# Mutations in a nanobody designed against a DUF2188 protein

The target is a DUF2188 domain-containing protein from Hyphomicrobiales.

Target sequence: MGKNQHVVSHGERWAVKAEGDSQPLAVYKTQSEAWEKAKSIARKERTEALLHGRDGVIRARNTYGHDPRRVKG

Starting nanobody, numbered sequentially: QVQLVESGGGLVQAGGSLRLSCTASGRTSDIFAMAWFRQAPGKERDRVSAIFLDLGLIWYHDSVKGRFTISRDNAKNTVYLQMNSLKPEDTAVYYCAAGEGLGLADADDIDYWGQGTQVTVSS

The two are predicted to dock like this:
């Protein structure tokens, strides 16, 4: 089961962190770079990507997978 | 331009240890991060560990946490990977990787690759 991916500020830069992990997966110069990487990972893992503003407020959330309602095949 | 030279690979029995080193030369002042990747036959290169030099951050893949330790020599442009409690599953070519930008989350982020050093773990 994949983990949700969080983009959080890191000084003048932006980190991608898997939910529940204390260590960043990677750090990027711009929010856009971090957001695109987080979305790419979440899409492959079929989880969510969450973008946090510098104030800690979630500014965007993209959901790519696991829906409890489940579409019947 | 930057050149990366790995050393320390070899054949070792399961449970053994090896220490890999990677020395960067050239215009190394532009390097912000270094990482170790590995590639088993028929597999893609996977990131094993990374060190973000100016941020003091270290990352380990879950499969090596507690067994592998990345470190650096502050006086040299050299990083090390101490590999303990080796398993046959660790058999791979290990590549040193470096980036002028940050990131290094996957192979697409890498600016410089070494030639690789073979690690073979026999049972």
């Amino acid at each position: 089961m994949g983990k949700n991916q969080h983009v959080v500020s890191h000084g003048e830069r932006w980190a991608v962190k898997a939910e529940g992990d204390s260590q960043p997966l990677a750090v990027y110069k711009t929010q856009s770079e971090a957001w695109e990487k987080a979305k790419s990972i979440a899409r492959k893992e079929r989880t969510e990507a969450l973008l946090h503003g510098r104030d800690g407020v979630i500014r965007a959330r993209n959901t790519y997978g696991h829906d409890p309602r489940r579409v019947k095949g | 331009q930057v050149q990366l030279v790995e050393s320390g690979g070899g054949l070792v029995q399961a449970g053994g240890s090896l220490r890999l080193s990677c020395t960067a030369s050239g215009r190394t002042s532009d390097i912000f991060a270094m990482a170790w990747f590995r590639q088993a036959p028929g597999k893609e290169r996977d990131r094993v560990s990374a060190i973000f030099l100016d941020l003091g951050l270290i990352w380990y893949h879950d499969s090596v946490k507690g067994r592998f330790t990345i470190s650096r020599d502050n006086a040299k442009n050299t990083v090390y990977l101490q590999m303990n409690s080796l398993k046959p599953e660790d058999t791979a070519v290990y590549y040193c990787a470096a980036g002028e930008g940050l990131g290094l989350a996957d192979a697409d982020d890498i600016d410089y690759w070494g030639q690789g050093t073979q690690v073979t773990v026999s049972s």

All structures and changes in binding described here are computed predictions, not measurements.

## Step 1

The binder carrying Ile58 to Thr in CDR2 and Leu102 to Tyr, Gly103 to Ser and Ala107 to Glu in CDR3 is predicted to outperform the starting design. It becomes the template for further mutations.

The backbone hydrogen bond with target Val27 shifts from binder position 103 to 102, and binder Leu104 gains another with target Leu25. Ser103 rests against target Ala26 and Tyr28, the Thr58 backbone bonds to target Gln23, and Glu107 makes no lasting contact. Better backbone pairing with the target strand may outweigh the hydrogen bonds lost by binder Arg47 and Asp109.

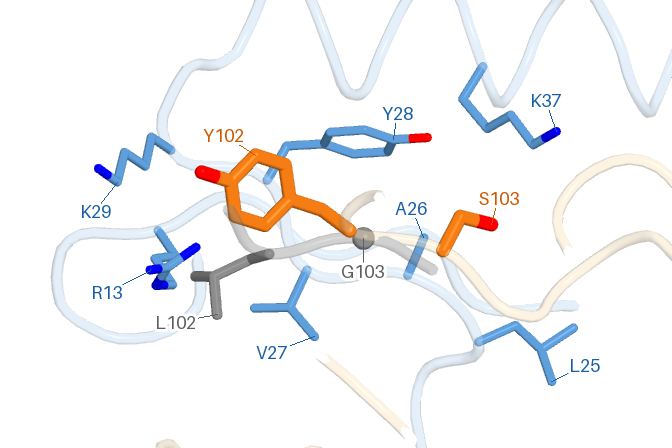
Leu102 to Tyr and Gly103 to Ser near target Val27 and Tyr28, with old side chains gray, new ones orange and target residues blue. Here and below, any dashes link polar atoms that lie close in one sampled model; the text follows the consensus of the predictions, so the two can differ.

## Step 2

All told, the variant with Phe32 to Lys (CDR1), Asp54 to Gly (CDR2), and Gly101 to Thr and Ala105 to Val (CDR3) is predicted to bind far more strongly. It is the new template.

Val105 keeps alanine's contact with target Leu25 and also reaches Ile41 on the target helix, while binder Ser103 gains a hydrogen bond to target Tyr28. The other new residues make no stable contact, although Phe32 had touched target Arg13. Valine plausibly fills a hydrophobic gap between strand and helix, but its effect is not isolated.

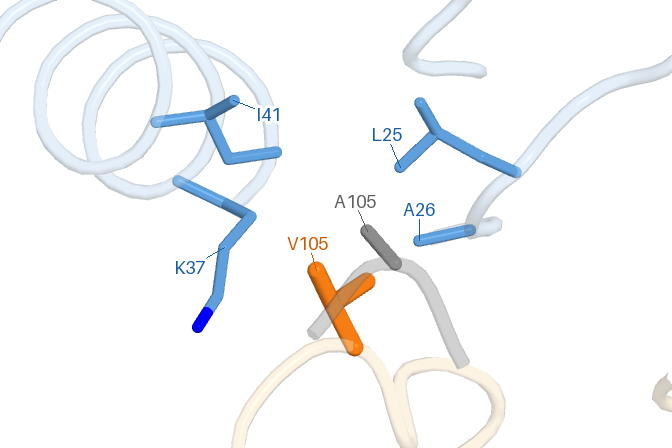
Ala105 to Val near target Leu25 and Ile41.

## Step 3

CDR3 receives four mutations: Gly99 to Ser, Tyr102 to Phe, Ser103 to Gly and Val105 to Ala. The predicted outcome for binding is a large decline, and the template stays.

Phe102 preserves the backbone bond with target Val27. However, Gly103 has no hydroxyl to offer target Tyr28, and Ala105 trades target Leu25 and Ile41 for Lys37. These smaller side chains may leave the loop poorly anchored.

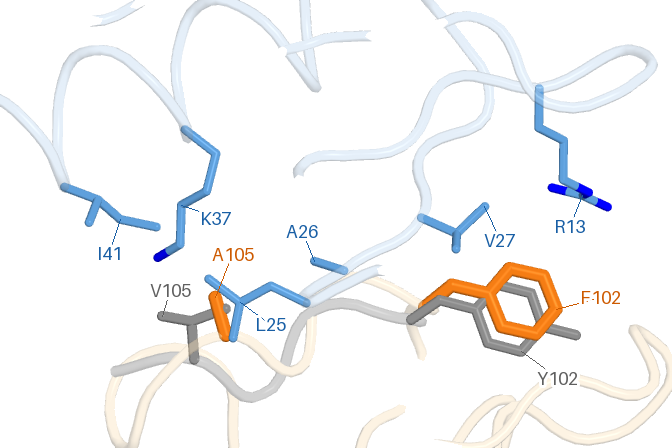
Val105 to Ala and Tyr102 to Phe near target Leu25, Val27 and Ile41.

## Step 4

Against the template, Lys32 to Glu, Gly99 to Ser, Glu100 to Asp and Val105 to Ala are predicted to make a far poorer binder.

The variant cannot be placed reliably on the target. Of the replaced residues, only Val105 makes steady contact in the template, so lost hydrophobic packing is one possible cause.

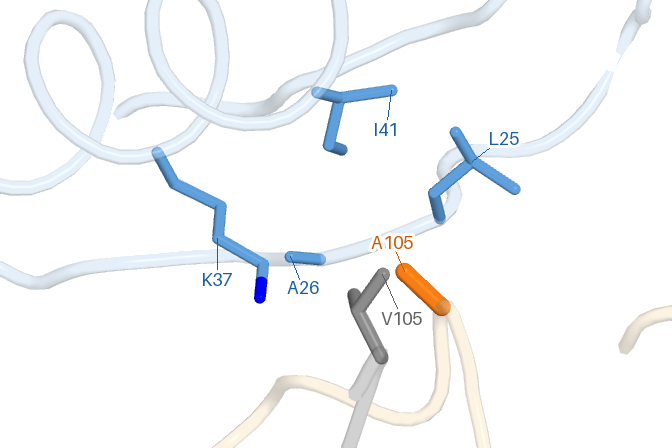
Val105 to Ala near target Leu25 and Ile41.

## Step 5

With Lys32 to Phe, Phe52 to Tyr, Ser103 to Asn and Val105 to Ala, the binder is expected to fall far short of the template.

No dependable complex emerges. In the template, CDR2 residue Phe52 lies against target Ala26, where an added hydroxyl might be hard to bury. The side chains meeting target Tyr28 and Ile41 also change, so the cause is unresolved.

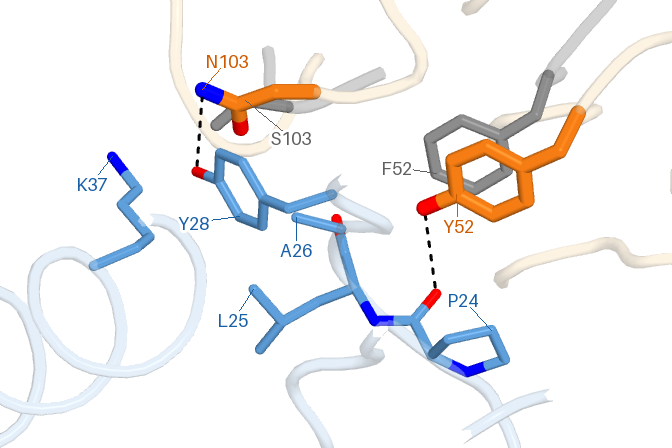
Ser103 to Asn and Phe52 to Tyr near target Ala26 and Tyr28.

## Step 6

Overall, the variant with Leu57 to Ile, Tyr102 to Pro, Ser103 to Gly and Val105 to Gly is modelled as binding far more weakly.

Pro102, which has no amide hydrogen, loses the backbone bond with target Val27, and the glycines only graze target Leu25, Ala26, Tyr28 and Ile41. New contacts, including binder Ile57 against target His10, apparently cannot offset the loosened CDR3.

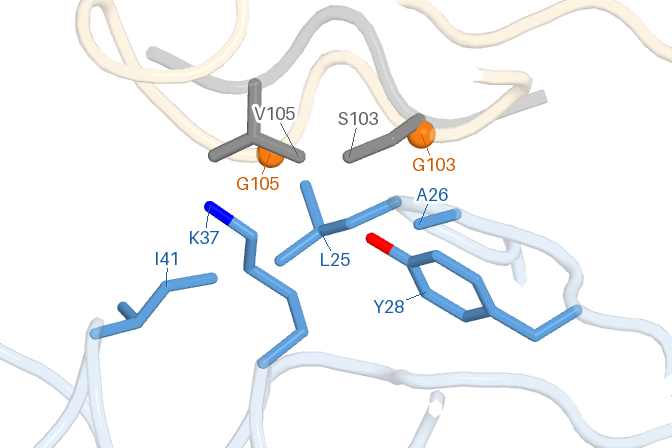
Ser103 to Gly and Val105 to Gly near target Leu25, Tyr28 and Ile41.

## Step 7

The mutations are Leu55 to Gln, Leu57 to Phe, Ser103 to Gln and Asp109 to Leu. The computed outcome is a steep decline in binding.

The variant's placement is uncertain. In the template, Leu55 touches target Val27 and Asp109 forms a salt bridge with target Lys37. Making the first polar and the second hydrophobic probably mismatches both partners.

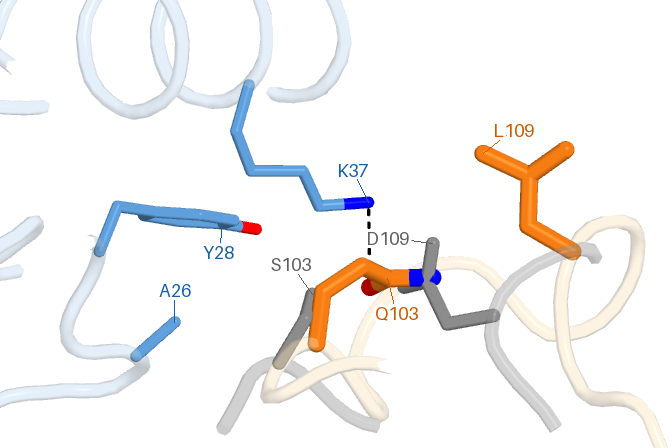
Ser103 to Gln and Asp109 to Leu near target Tyr28 and Lys37.

## Step 8

Relative to the template, Leu55 to Phe, Ser103 to Val, Val105 to Phe and Asp109 to Asn are predicted to leave a much poorer binder.

The model finds no convincing arrangement. The mutations remove the hydroxyl facing target Tyr28 and a negative charge facing target Lys37, and phenylalanine may be too bulky for valine's site.

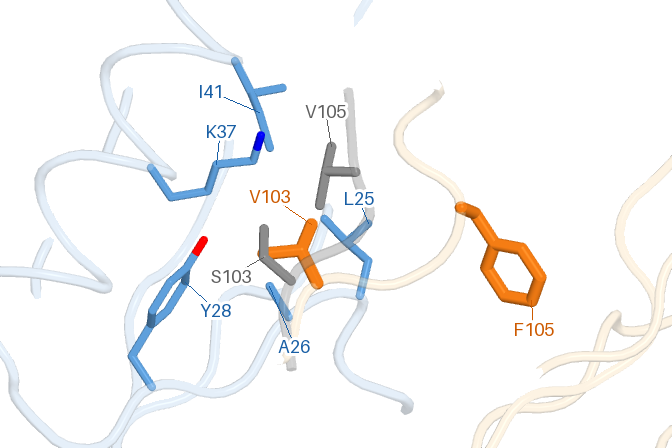
Ser103 to Val and Val105 to Phe near target Leu25, Tyr28 and Ile41.

## Step 9

The binder carrying Phe52 to Leu and Val105 to Arg is predicted to underperform the template by a wide margin.

Its contacts cannot be assigned with confidence. A long, charged arginine seems ill suited to target Leu25 and Ile41, though losing the aromatic ring beside target Ala26 could also matter.

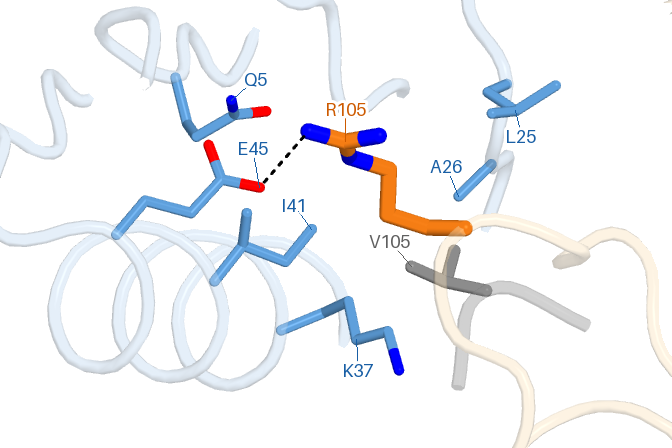
Val105 to Arg near target Leu25, Lys37, Ile41 and Glu45.

## Step 10

Taken together, Leu55 to Tyr, Trp59 to Gln, Val105 to Leu and Asp109 to His are expected to weaken binding greatly.

No trustworthy orientation is found. In the template, Trp59 of CDR2 covers target Gln23 and Leu25, and glutamine offers much less surface. That loss, the missing carboxylate at 109 and larger residues at 55 and 105 may all contribute.

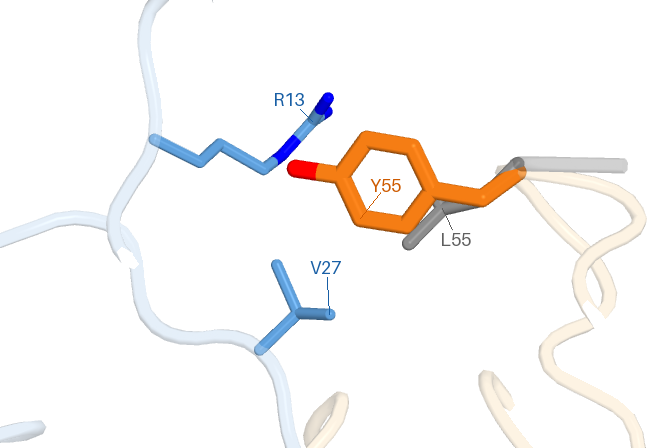
Leu55 to Tyr near target Arg13 and Val27, with the variant overlaid on the template's pose.

## Step 11

Two mutations are made in CDR3: Gly99 to Ser and Ile110 to Val. Predicted binding declines sharply.

Neither position holds a contact with the target before or after, so direct interactions do not explain the result. Binder Val105 loses touch with target Ile41, which may reflect an altered loop shape.

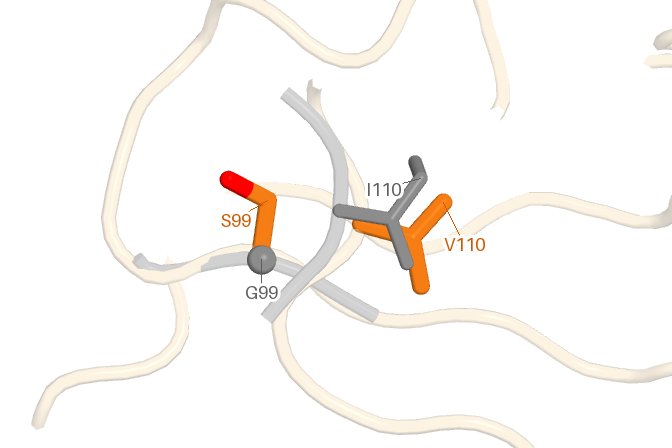
Gly99 to Ser and Ile110 to Val, with no target residue close enough to draw.

## Step 12

Against the template, Tyr102 to Asn and Leu104 to Pro are predicted to make a far better binder. Both are carried forward.

Asn102 keeps the backbone bond and packing with target Val27, while Pro104 brushes target Leu25, where leucine made no steady contact. Binder Phe52 gains contact with target Leu25, and binder Asp108 forms a salt bridge with target Lys44. Some interactions disappear, including those of framework Arg47 and Lys65 with target Leu25 and Asp21. Proline may stiffen CDR3 in a favorable shape, but neither mutation is tested alone.

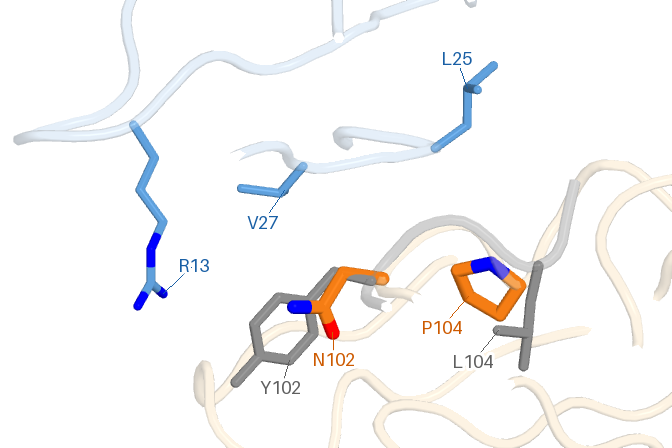
Tyr102 to Asn and Leu104 to Pro near target Arg13, Leu25 and Val27.

## Step 13

Carrying Gly99 to Ser, Asn102 to Tyr, Ser103 to Ala and Glu107 to Pro, the binder underperforms the new template in predicted binding.

Tyr102 adds contact with target Arg13, Ala103 settles against target Tyr28, and the framework interactions return. Yet binder Phe52 and Asp108 release target Leu25 and Lys44, which may cost more than is gained.

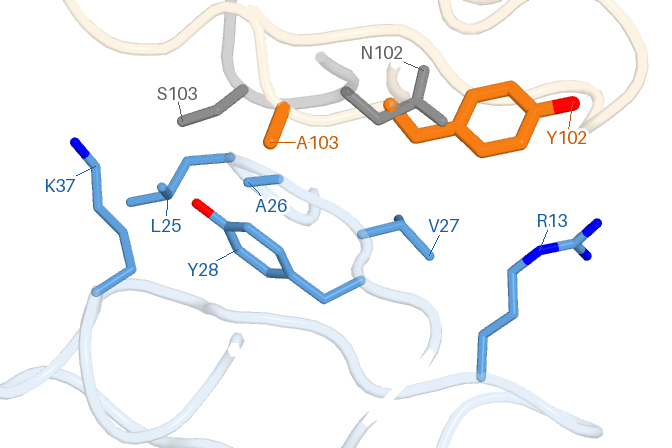
Asn102 to Tyr and Ser103 to Ala near target Arg13, Val27 and Tyr28.

## Step 14

All told, the variant with Phe52 to Ile, Leu55 to Lys, Asp108 to Glu and Asp109 to Leu is computed to bind far more weakly.

The complex is poorly defined. Judging from the template, the CDR2 mutations may disrupt hydrophobic packing along target Leu25, Ala26 and Val27. Glu108 retains a charge suited to target Lys44, but Leu109 cannot form a salt bridge with target Lys37.

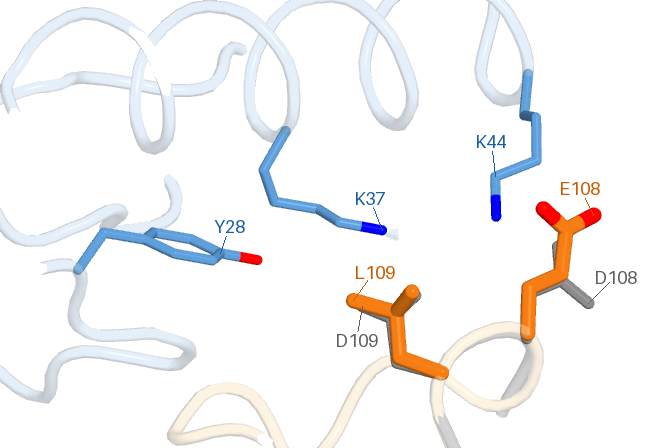
Asp109 to Leu and Asp108 to Glu near target Lys37 and Lys44, overlaid on the template's pose.

## Step 15

The binder receives Asn102 to Tyr, Ser103 to Ala, Asp106 to Gly and Ile110 to Val. The predicted outcome for binding is a decline.

Gly106 gives up aspartate's salt bridges with target Lys37 and Lys44. As in step 13, binder Asp108 and Phe52 also lose target Lys44 and Leu25. Reduced charge pairing with the helix is a plausible contributor.

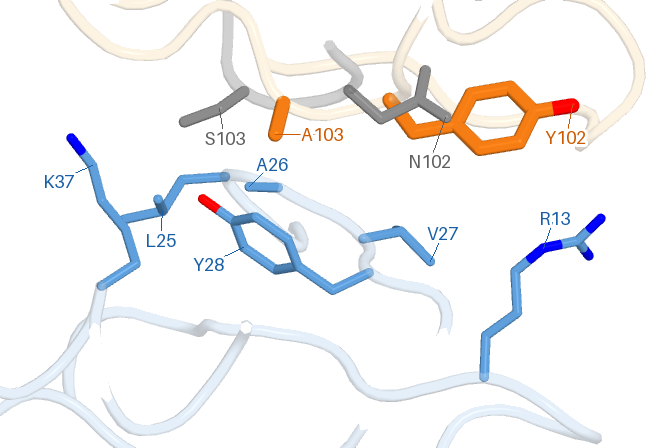
Asn102 to Tyr and Ser103 to Ala near target Val27, Tyr28 and Lys37.

## Step 16

Compared with the template, Leu57 to Phe and Pro104 to Asp are predicted to give a much poorer binder.

No reliable binding geometry results. Phenylalanine may crowd target His10, which Leu57 touches, while aspartate removes proline's restraint and could put a charge beside hydrophobic target Leu25.

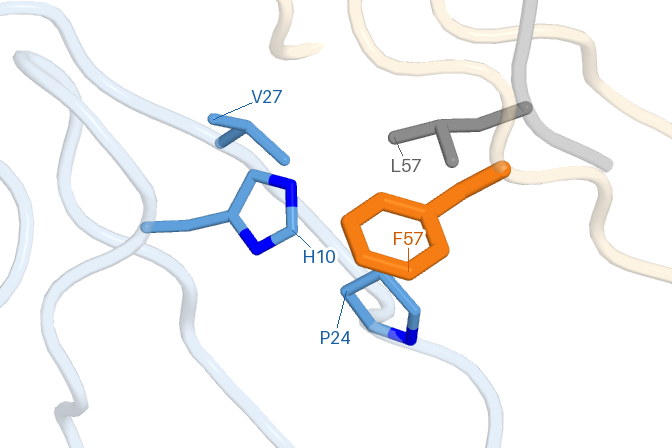
Leu57 to Phe near target His10, Pro24 and Val27.

## Step 17

The binder with Phe52 to Gln, Asn102 to Leu, Asp108 to Pro and Asp109 to Leu is expected to bind far less well than the template.

Its position on the target is unresolved. Likely liabilities are a polar glutamine against the target's hydrophobic strand and the loss of carboxylates facing target Lys37 and Lys44.

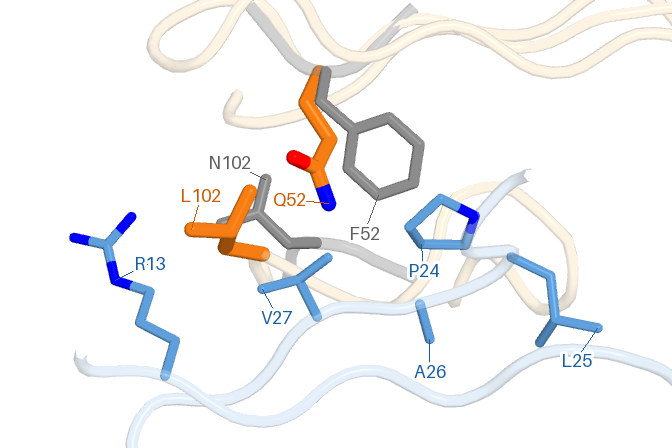
Asn102 to Leu and Phe52 to Gln near target Leu25, Ala26 and Val27, overlaid on the template's pose.

## Final design and interface preferences

The best design combines the mutations of steps 1, 2 and 12. It has a confidently modelled interface and is predicted to bind far better than the starting nanobody.

Final sequence: QVQLVESGGGLVQAGGSLRLSCTASGRTSDIKAMAWFRQAPGKERDRVSAIFLGLGLTWYHDSVKGRFTISRDNAKNTVYLQMNSLKPEDTAVYYCAAGETNSPVDEDDIDYWGQGTQVTVSS

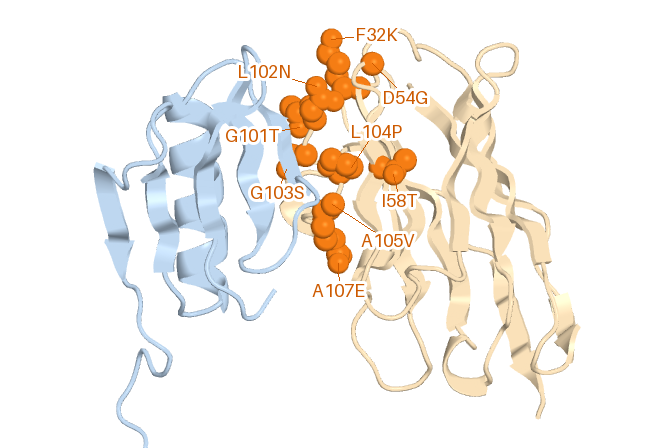
The final complex, with the target pale blue, the binder pale orange and side chains that differ from the start as orange spheres.

Because mutations always come in groups, preferences at single positions are inferences. The predictions favor hydrophobic CDR2 side chains: Phe52, Leu55 and Trp59 over the target stretch from Gln23 through Val27, and Leu57 beside target His10. In CDR3, they favor a backbone at 102 that can hydrogen-bond with target Val27, best in the combination of Asn102, a small Ser103 and Pro104. A compact, hydrophobic Val105 suits target Leu25, and acidic Asp106, Asp108 and Asp109 complement target Lys37 and Lys44.

The predictions argue against polar replacements in the CDR2 patch, smaller, larger or charged residues at 105, and removal of those aspartates. They also favor keeping Gly99 and Ile110, which may support the loop without steadily touching the target.